# An antibody Fv against ribosomal protein bS16

A tyrosine near the end of a helix, flanked by a leucine and a lysine, was the landmark of this site. It belongs to the small ribosomal subunit protein bS16 from Blochmanniella pennsylvanica, and the binder was an antibody Fv. Every structure and binding effect described here was computed, not measured.

Target: MVRIRLARGGHKKTPFYHIVITDSRSARDGRFIERVGFFSPIKFSNRTGLGLRVNLERVKYWLYKGASPSDRVLKLIKNL

Starting Fv: VH: QVQLQQSGPELVKPGASVKISCKASGYTFTKYVMSWVKQRPGEGPEWIGRILPEDGDTSSTGKFKDKATLTADKSSNTAYIHLSSLTSEDSAVYFCARDDFLFFTEYWGQGTTLTVSS VL: DIQMTQSPASLSASVGEAVTITCRLSENAGFFLAWYQQKQGKSPQLLVYRADNLKEGVPSRFSGSGSGTQFSLKINSLQPEDFGTYYCQHRYGTSTTFGGGTKLEIK

H: and L: mark the binder's heavy and light chains, each numbered sequentially, and residues without a prefix belong to the target.

In the starting model, H:V33 and H:R50 lay against that tyrosine, Y64, while CDR-H3 covered K60, L63 and I77. The light chain met the next helix at L74 and K78, and salt bridges reached E57, K60, K65 and K78. A script chose the replacements, and each mutant was compared with its parent, the best design up to that point.

## H:R50F

The short version for H:R50F was likely better binding. Arginine and phenylalanine both packed against Y64 from CDR-H2, but in the mutant H:D99 also touched and hydrogen-bonded to the tyrosine, and H:D100 gained a backbone hydrogen bond to it. The benefit may therefore have come from how CDR-H3 settled nearby. This mutant became the parent.

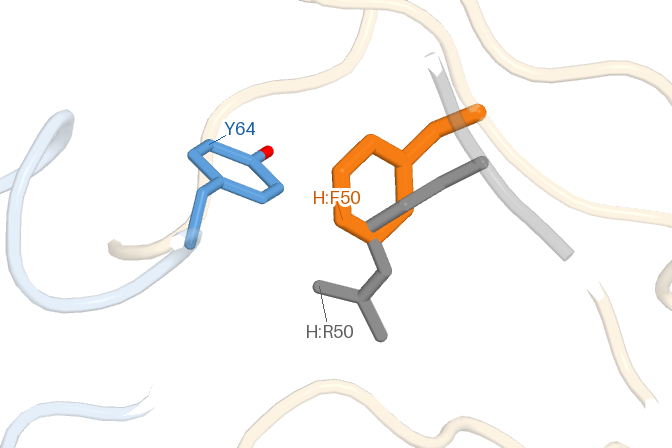
H:R50F beside Y64, with the old side chain gray, the new one orange and the target blue. These views use one predicted model apiece and draw its polar contacts as dashes; the text goes by what most predictions agree on, which may be fewer bonds.

## H:F101Y

With H:F101Y, the binder ranked below the parent in predicted binding. The CDR-H3 phenylalanine had lain against L63 and Y64, with a backbone hydrogen bond to the latter, whereas the tyrosine found no stable contact. H:F103 took over that surface, and H:D100 lost its packing on K60 and its bond to Y64. The added hydroxyl seemed to be poorly accommodated in this setting, so the phenylalanine stayed.

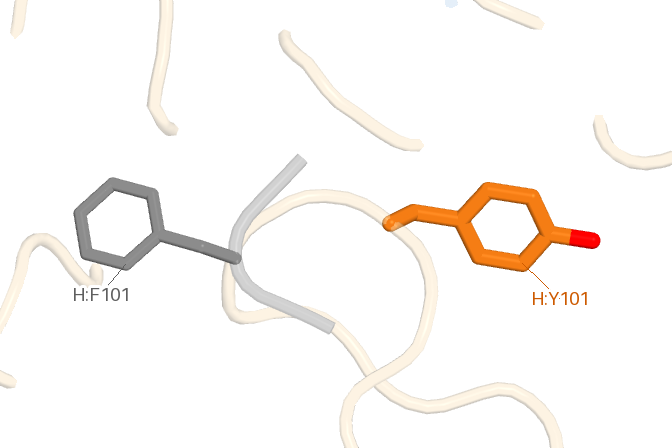
H:F101Y, with the old binder laid onto the new pose and no target residue near enough to draw.

## H:D99A/H:F103G

With H:D99A/H:F103G, the Fv was predicted to grip the target far worse, and no reliable pose emerged. H:D99 had hydrogen-bonded to Y64, and H:F103 had rested against K60 and L80. The pair removed a polar anchor and a hydrophobic one from CDR-H3 together, so neither could be blamed alone. Both were discarded.

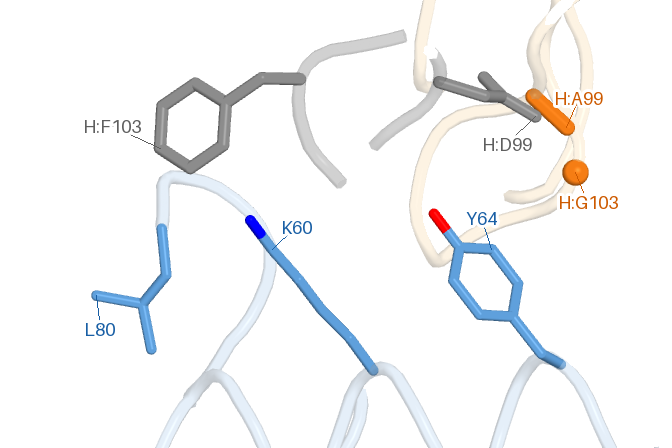
H:D99A/H:F103G with target residues K60, Y64 and L80.

## H:V33A/H:F101Y

For H:V33A/H:F101Y, the prediction was better binding. The CDR-H1 alanine still touched Y64, and this time H:Y101 held the phenylalanine's contacts with L63 and Y64, backbone hydrogen bond included. H:F101Y alone had fared worse on the same parent, so the alanine made the difference, perhaps by leaving room for the rings to settle around Y64. It was never tested without the tyrosine, and both were carried forward.

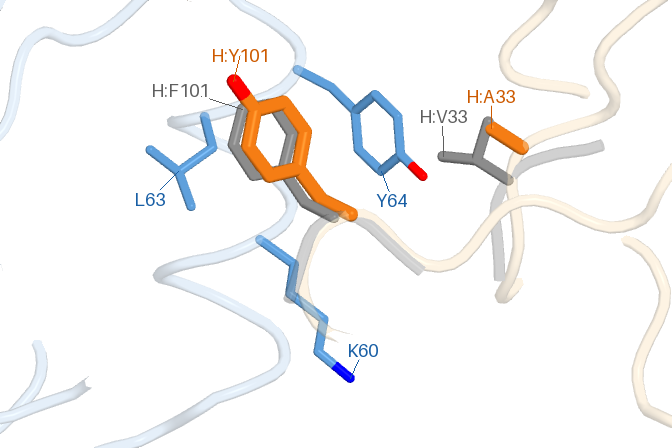
H:V33A/H:F101Y with target residues K60, L63 and Y64.

## L:R50L/L:T94W

L:R50L/L:T94W fell far below the parent as a predicted binder. From CDR-L2, L:R50 had hydrogen-bonded to the backbone of K78 and L80 at the target's C-terminus, while leucine merely leaned on K78. In CDR-L3, tryptophan turned a glancing contact into packing on Y64 and K65 and a hydrogen bond to the Y64 backbone, but H:D100 lost its own bond to Y64. Lost polar contacts, crowding by the indole, or both could have been responsible, and neither replacement was kept.

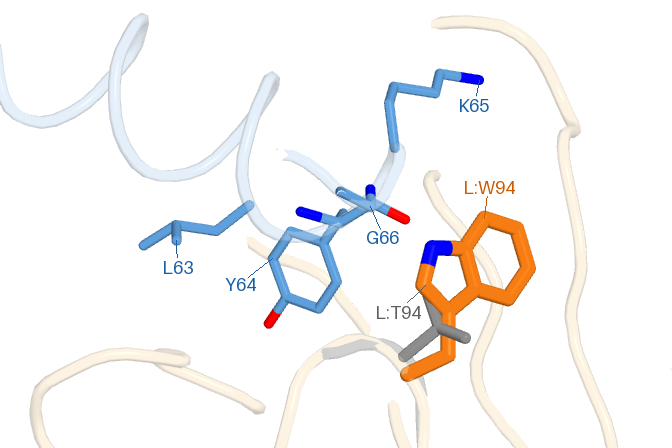
L:T94W with target residues L63, Y64, K65 and G66.

## H:D57V/H:Y101D

H:D57V/H:Y101D gave a far weaker modelled grip. Valine could not maintain the salt bridge from H:D57 to K65, and the one from H:D55 disappeared too. H:D101 left L63 and Y64 for L56, with H:F103 moving into the vacated place. Removing a charge beside a lysine and adding one at a hydrophobic patch both looked unfavorable, though their effects could not be separated. The parent stood.

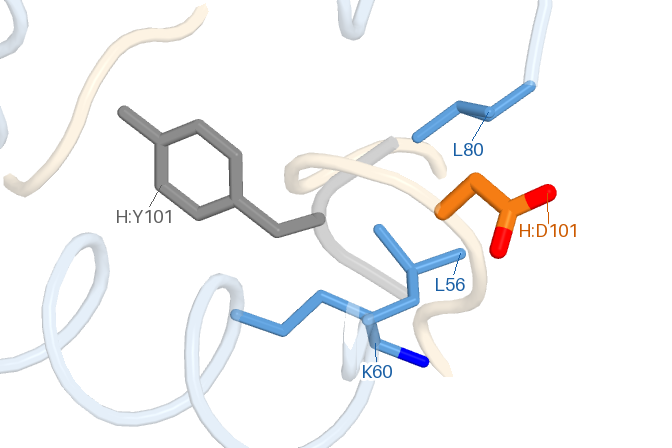
H:Y101D with target residues L56, K60 and L80, the old binder laid onto the new pose.

## H:D100N/H:Y101D

The computed verdict on H:D100N/H:Y101D was far worse binding. H:D100 had formed a salt bridge with K60 and a backbone hydrogen bond to Y64, but asparagine only grazed them. H:D101 picked up the bridge to K60, again abandoning L63 and Y64. Moving the charge along by one residue apparently could not make up for the lost ring and rearranged loop. The pair was dropped.

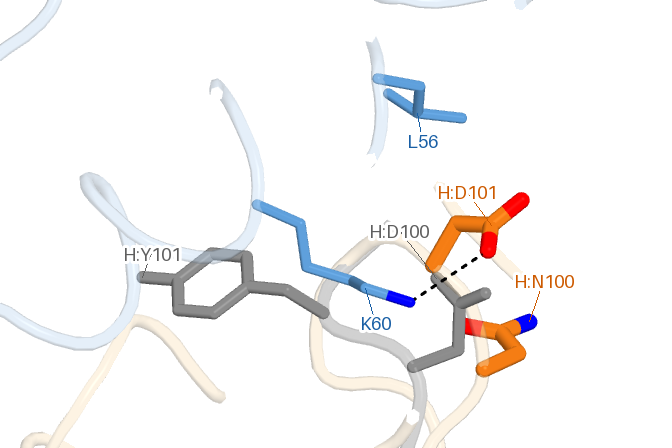
H:D100N/H:Y101D with target residues L56 and K60, the old binder laid onto the new pose.

## H:D99F

With H:D99F, the binder likely ranked below the parent and was set aside. Phenylalanine preserved the packing and backbone hydrogen bond to Y64, but could not supply the aspartate's side-chain hydrogen bond. H:D100 lost its bond to Y64 as well. I inferred that a small polar partner suited the tyrosine here better than another ring.

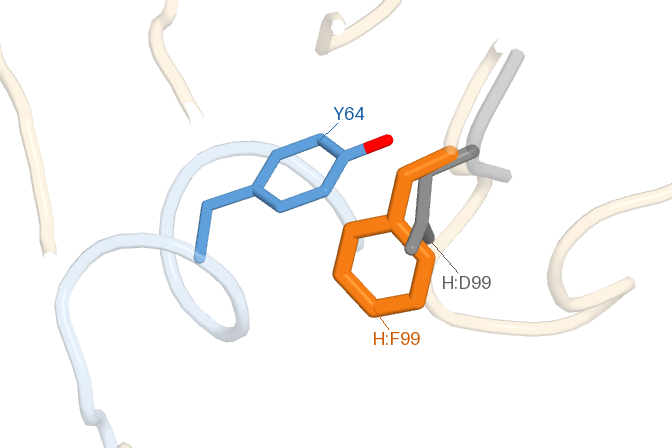
H:D99F beside target residue Y64.

## H:A33I

H:A33I was expected to loosen the grip on the target. Isoleucine packed against Y64 just as alanine had, so the contacts alone did not explain the decline. Together with the earlier valine result, it suggested that space was tight for a branched side chain, at least with H:Y101 present. The alanine was retained.

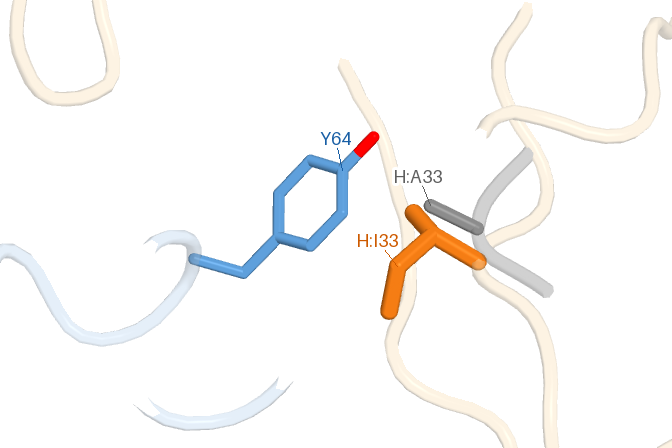
H:A33I beside target residue Y64.

## H:L52E

For H:L52E, the prediction was far worse binding, with no dependable pose. The CDR-H2 leucine had provided a nonpolar surface against Y64. Glutamate probably put a charge where it was costly to bury, in a loop already carrying H:E54, H:D55 and H:D57. Despite the lysines on this face of the target, the extra acid did not help, and leucine stayed.

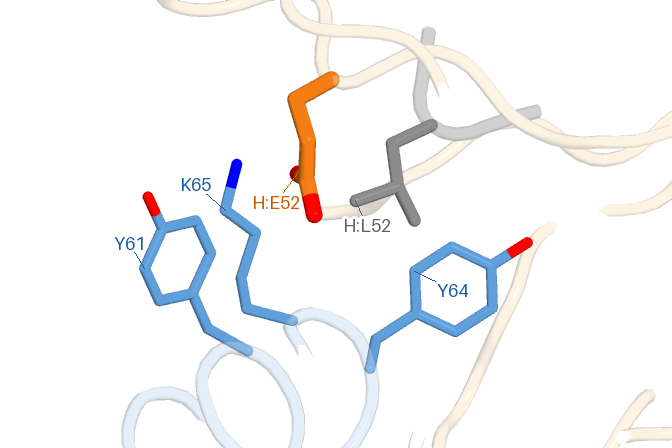
H:L52E with target residues Y61, Y64 and K65.

## L:R50Q

L:R50Q ranked alongside the parent in predicted binding. Glutamine kept the backbone hydrogen bond to K78 and bonded to the main chain of N79, where arginine had reached that of K78 and L80. A positive charge thus seemed dispensable when the side chain could still donate hydrogen bonds. With nothing gained, arginine remained.

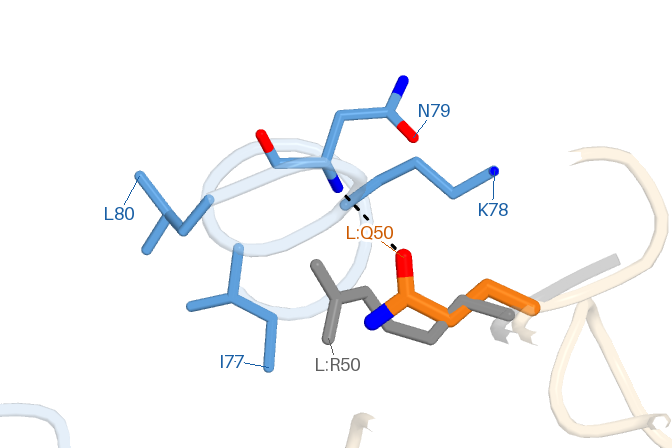
L:R50Q with target residues I77, K78, N79 and L80.

## L:G30H

With L:G30H, the Fv was predicted to hold the target better. Glycine had made no lasting contact, whereas histidine packed against L74, joining its CDR-L1 neighbors L:F31 and L:F32. L:Y92 also came to rest on P69. The new ring plausibly covered more of the leucine without displacing an existing partner, and this mutant became the parent.

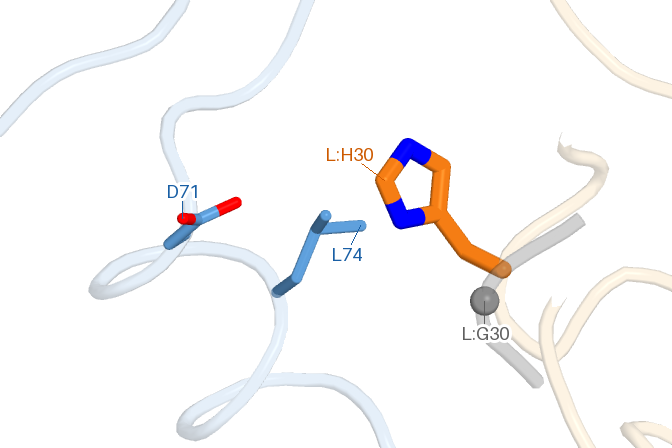
L:G30H with target residues D71 and L74.

## H:E54Y

H:E54Y came out as likely no change in binding. The CDR-H2 glutamate had no steady partner, and tyrosine reached Y61, but the contact between L:Y92 and P69 was lost. The two effects may have cancelled, or packing at this edge may have been worth little. The replacement was not adopted.

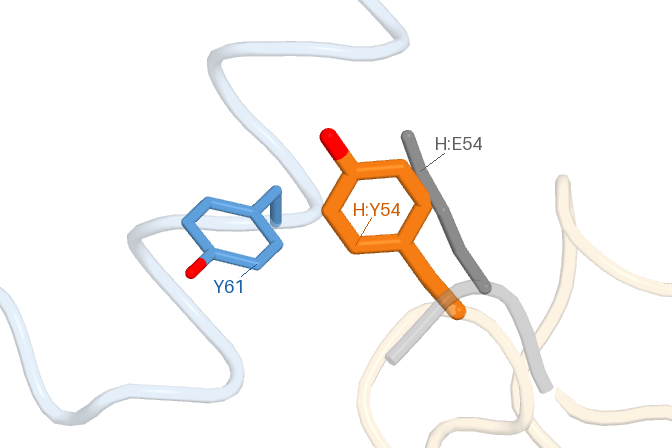
H:E54Y beside target residue Y61.

## H:F50R

The reversion H:F50R ranked about level with the parent as a predicted binder. Arginine packed against Y64, as phenylalanine had, and added a hydrogen bond to its backbone. The earlier advantage of phenylalanine therefore seemed to depend on its surroundings, which now included H:A33 and H:Y101. Phenylalanine stayed in the parent.

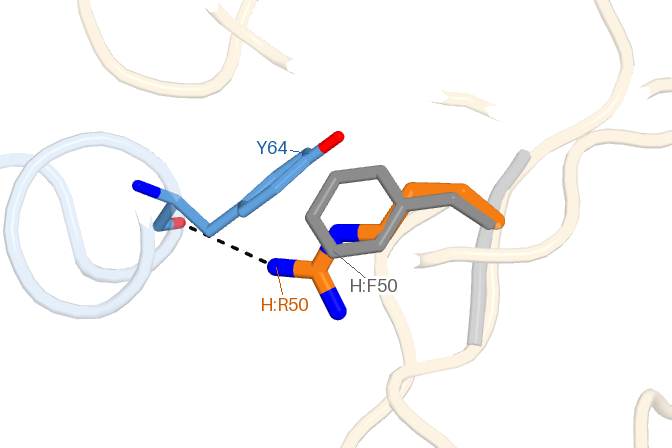
H:F50R beside target residue Y64.

## H:F104G

H:F104G tightened the modelled grip. Neither residue made a steady contact with the target, but H:L102 gained packing on L63, H:F103 on L80 and H:D57 on K65, while H:Y101 lost its contact with K60. The effect was presumably indirect, with less bulk or a more flexible backbone letting CDR-H3 seat itself better. The glycine was carried forward.

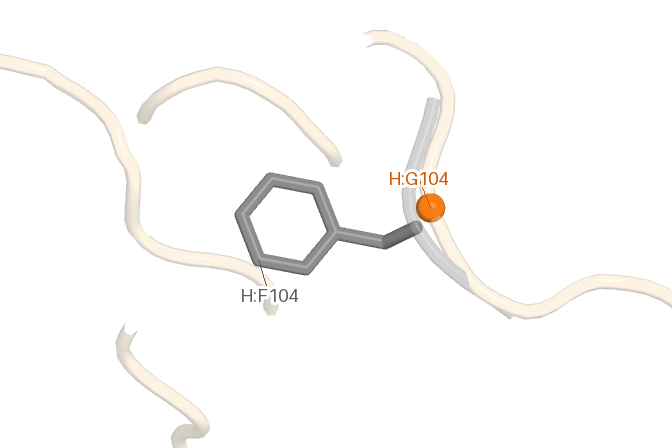
H:F104G, with no target residue near enough to draw.

## H:D99R/L:F31W

For H:D99R/L:F31W, the calculation pointed to worse binding. Tryptophan kept the phenylalanine's contacts with L74, I77 and K78 and added a hydrogen bond to the L74 backbone. Arginine made a backbone hydrogen bond to Y64 but lost the aspartate's packing and side-chain bond, and H:D100 again let go of Y64. The resemblance to H:D99F made the arginine my suspect, although it was not tested alone. Neither replacement was kept.

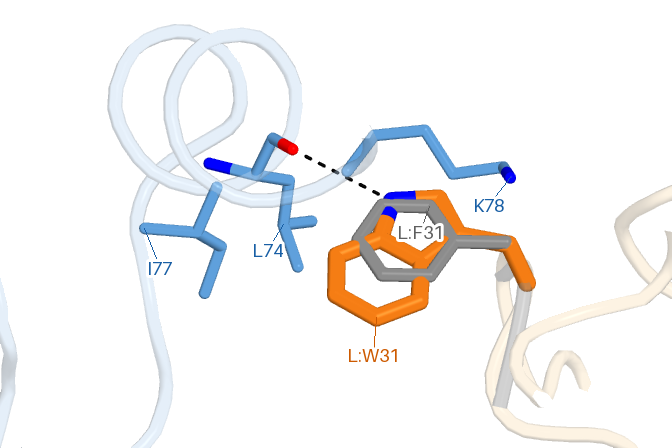
L:F31W with target residues L74, I77 and K78.

## L:T94I

With L:T94I, the binder likely ranked alongside the parent. Like threonine, isoleucine only brushed Y64, K65 and G66, and it also grazed L63. Elsewhere, H:E54 gained a salt bridge to R58 without evident benefit. This position seemed too peripheral for a modest gain in hydrophobicity to matter, and threonine remained.

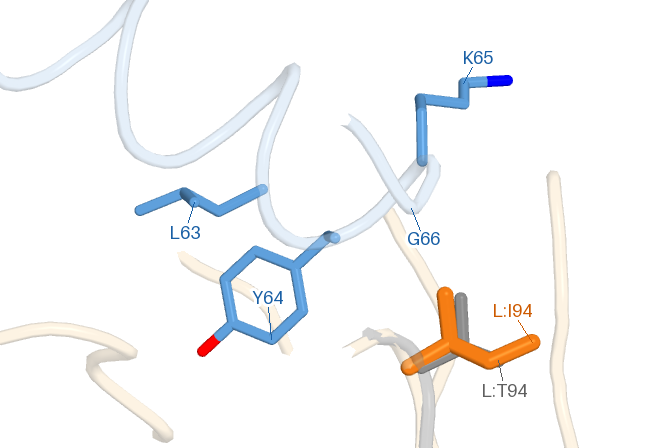
L:T94I with target residues L63, Y64, K65 and G66.

## H:D55I

H:D55I left the predicted grip about the same. It exchanged a salt bridge with K65 for packing against Y61, and H:D57 no longer packed on the lysine. Because H:D57 still supplied a countercharge, the bridge from H:D55 may have been expendable, or the new packing may have offset its loss. The parent was retained.

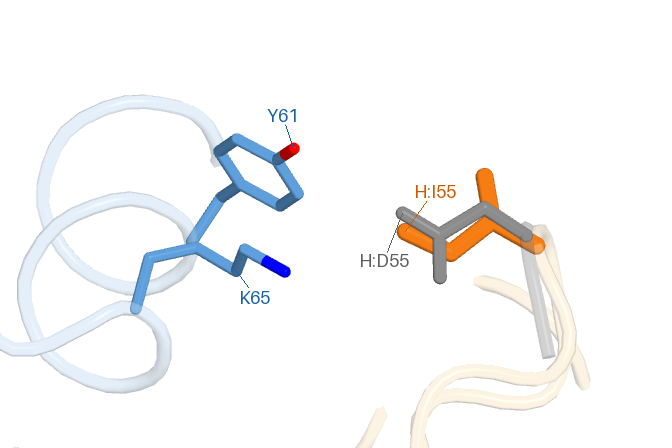
H:D55I with target residues Y61 and K65.

## The final design

The best design combined H:V33A/H:R50F/H:F101Y/H:F104G/L:G30H. It ranked far above the starting Fv in predicted binding, and its interface was modelled with confidence.

Final Fv: VH: QVQLQQSGPELVKPGASVKISCKASGYTFTKYAMSWVKQRPGEGPEWIGFILPEDGDTSSTGKFKDKATLTADKSSNTAYIHLSSLTSEDSAVYFCARDDYLFGTEYWGQGTTLTVSS VL: DIQMTQSPASLSASVGEAVTITCRLSENAHFFLAWYQQKQGKSPQLLVYRADNLKEGVPSRFSGSGSGTQFSLKINSLQPEDFGTYYCQHRYGTSTTFGGGTKLEIK

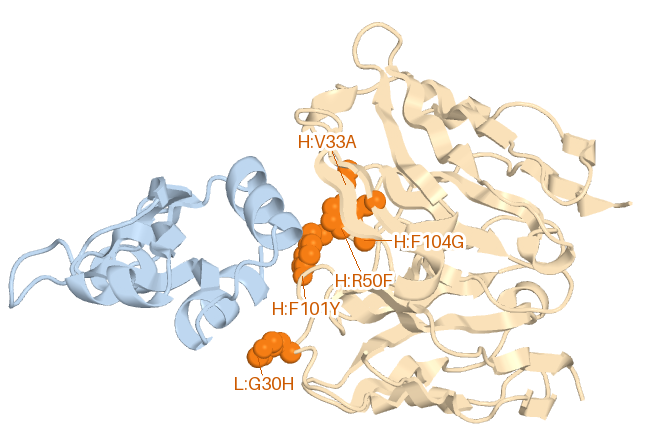
The final complex, with the target pale blue, the binder pale orange and the side chains that differ from the start shown as orange spheres.

## What this target wants from a binder

The predictions favored a close, uncrowded enclosure of Y64: small H:A33, nonpolar H:L52, hydrogen-bonding H:D99 and an aromatic residue at H:101 that also covered L63. Tyrosine worked there when paired with H:A33, and in that setting H:50 accepted phenylalanine or arginine.

Around this center, the favored models placed H:D100 against K60, H:D57 against K65 and L:D52 against K78, although none of these acids was tested alone. H:L102 and H:F103 covered the hydrophobic surface of L56, L63, I77 and L80, apparently helped by glycine at H:104. Rings at L:30 to L:32 suited L74, and a hydrogen-bond donor at L:50 suited the C-terminal backbone. H:54, H:55 and L:94 each tolerated a replacement without gain.

The predictions argued against bulk at H:33, an acid at H:52 and replacing H:D99. Aspartate at H:101 also appeared only in far poorer mutants. Extra contacts were no guarantee of better predicted binding, particularly when they came at the expense of CDR-H3's hold on Y64.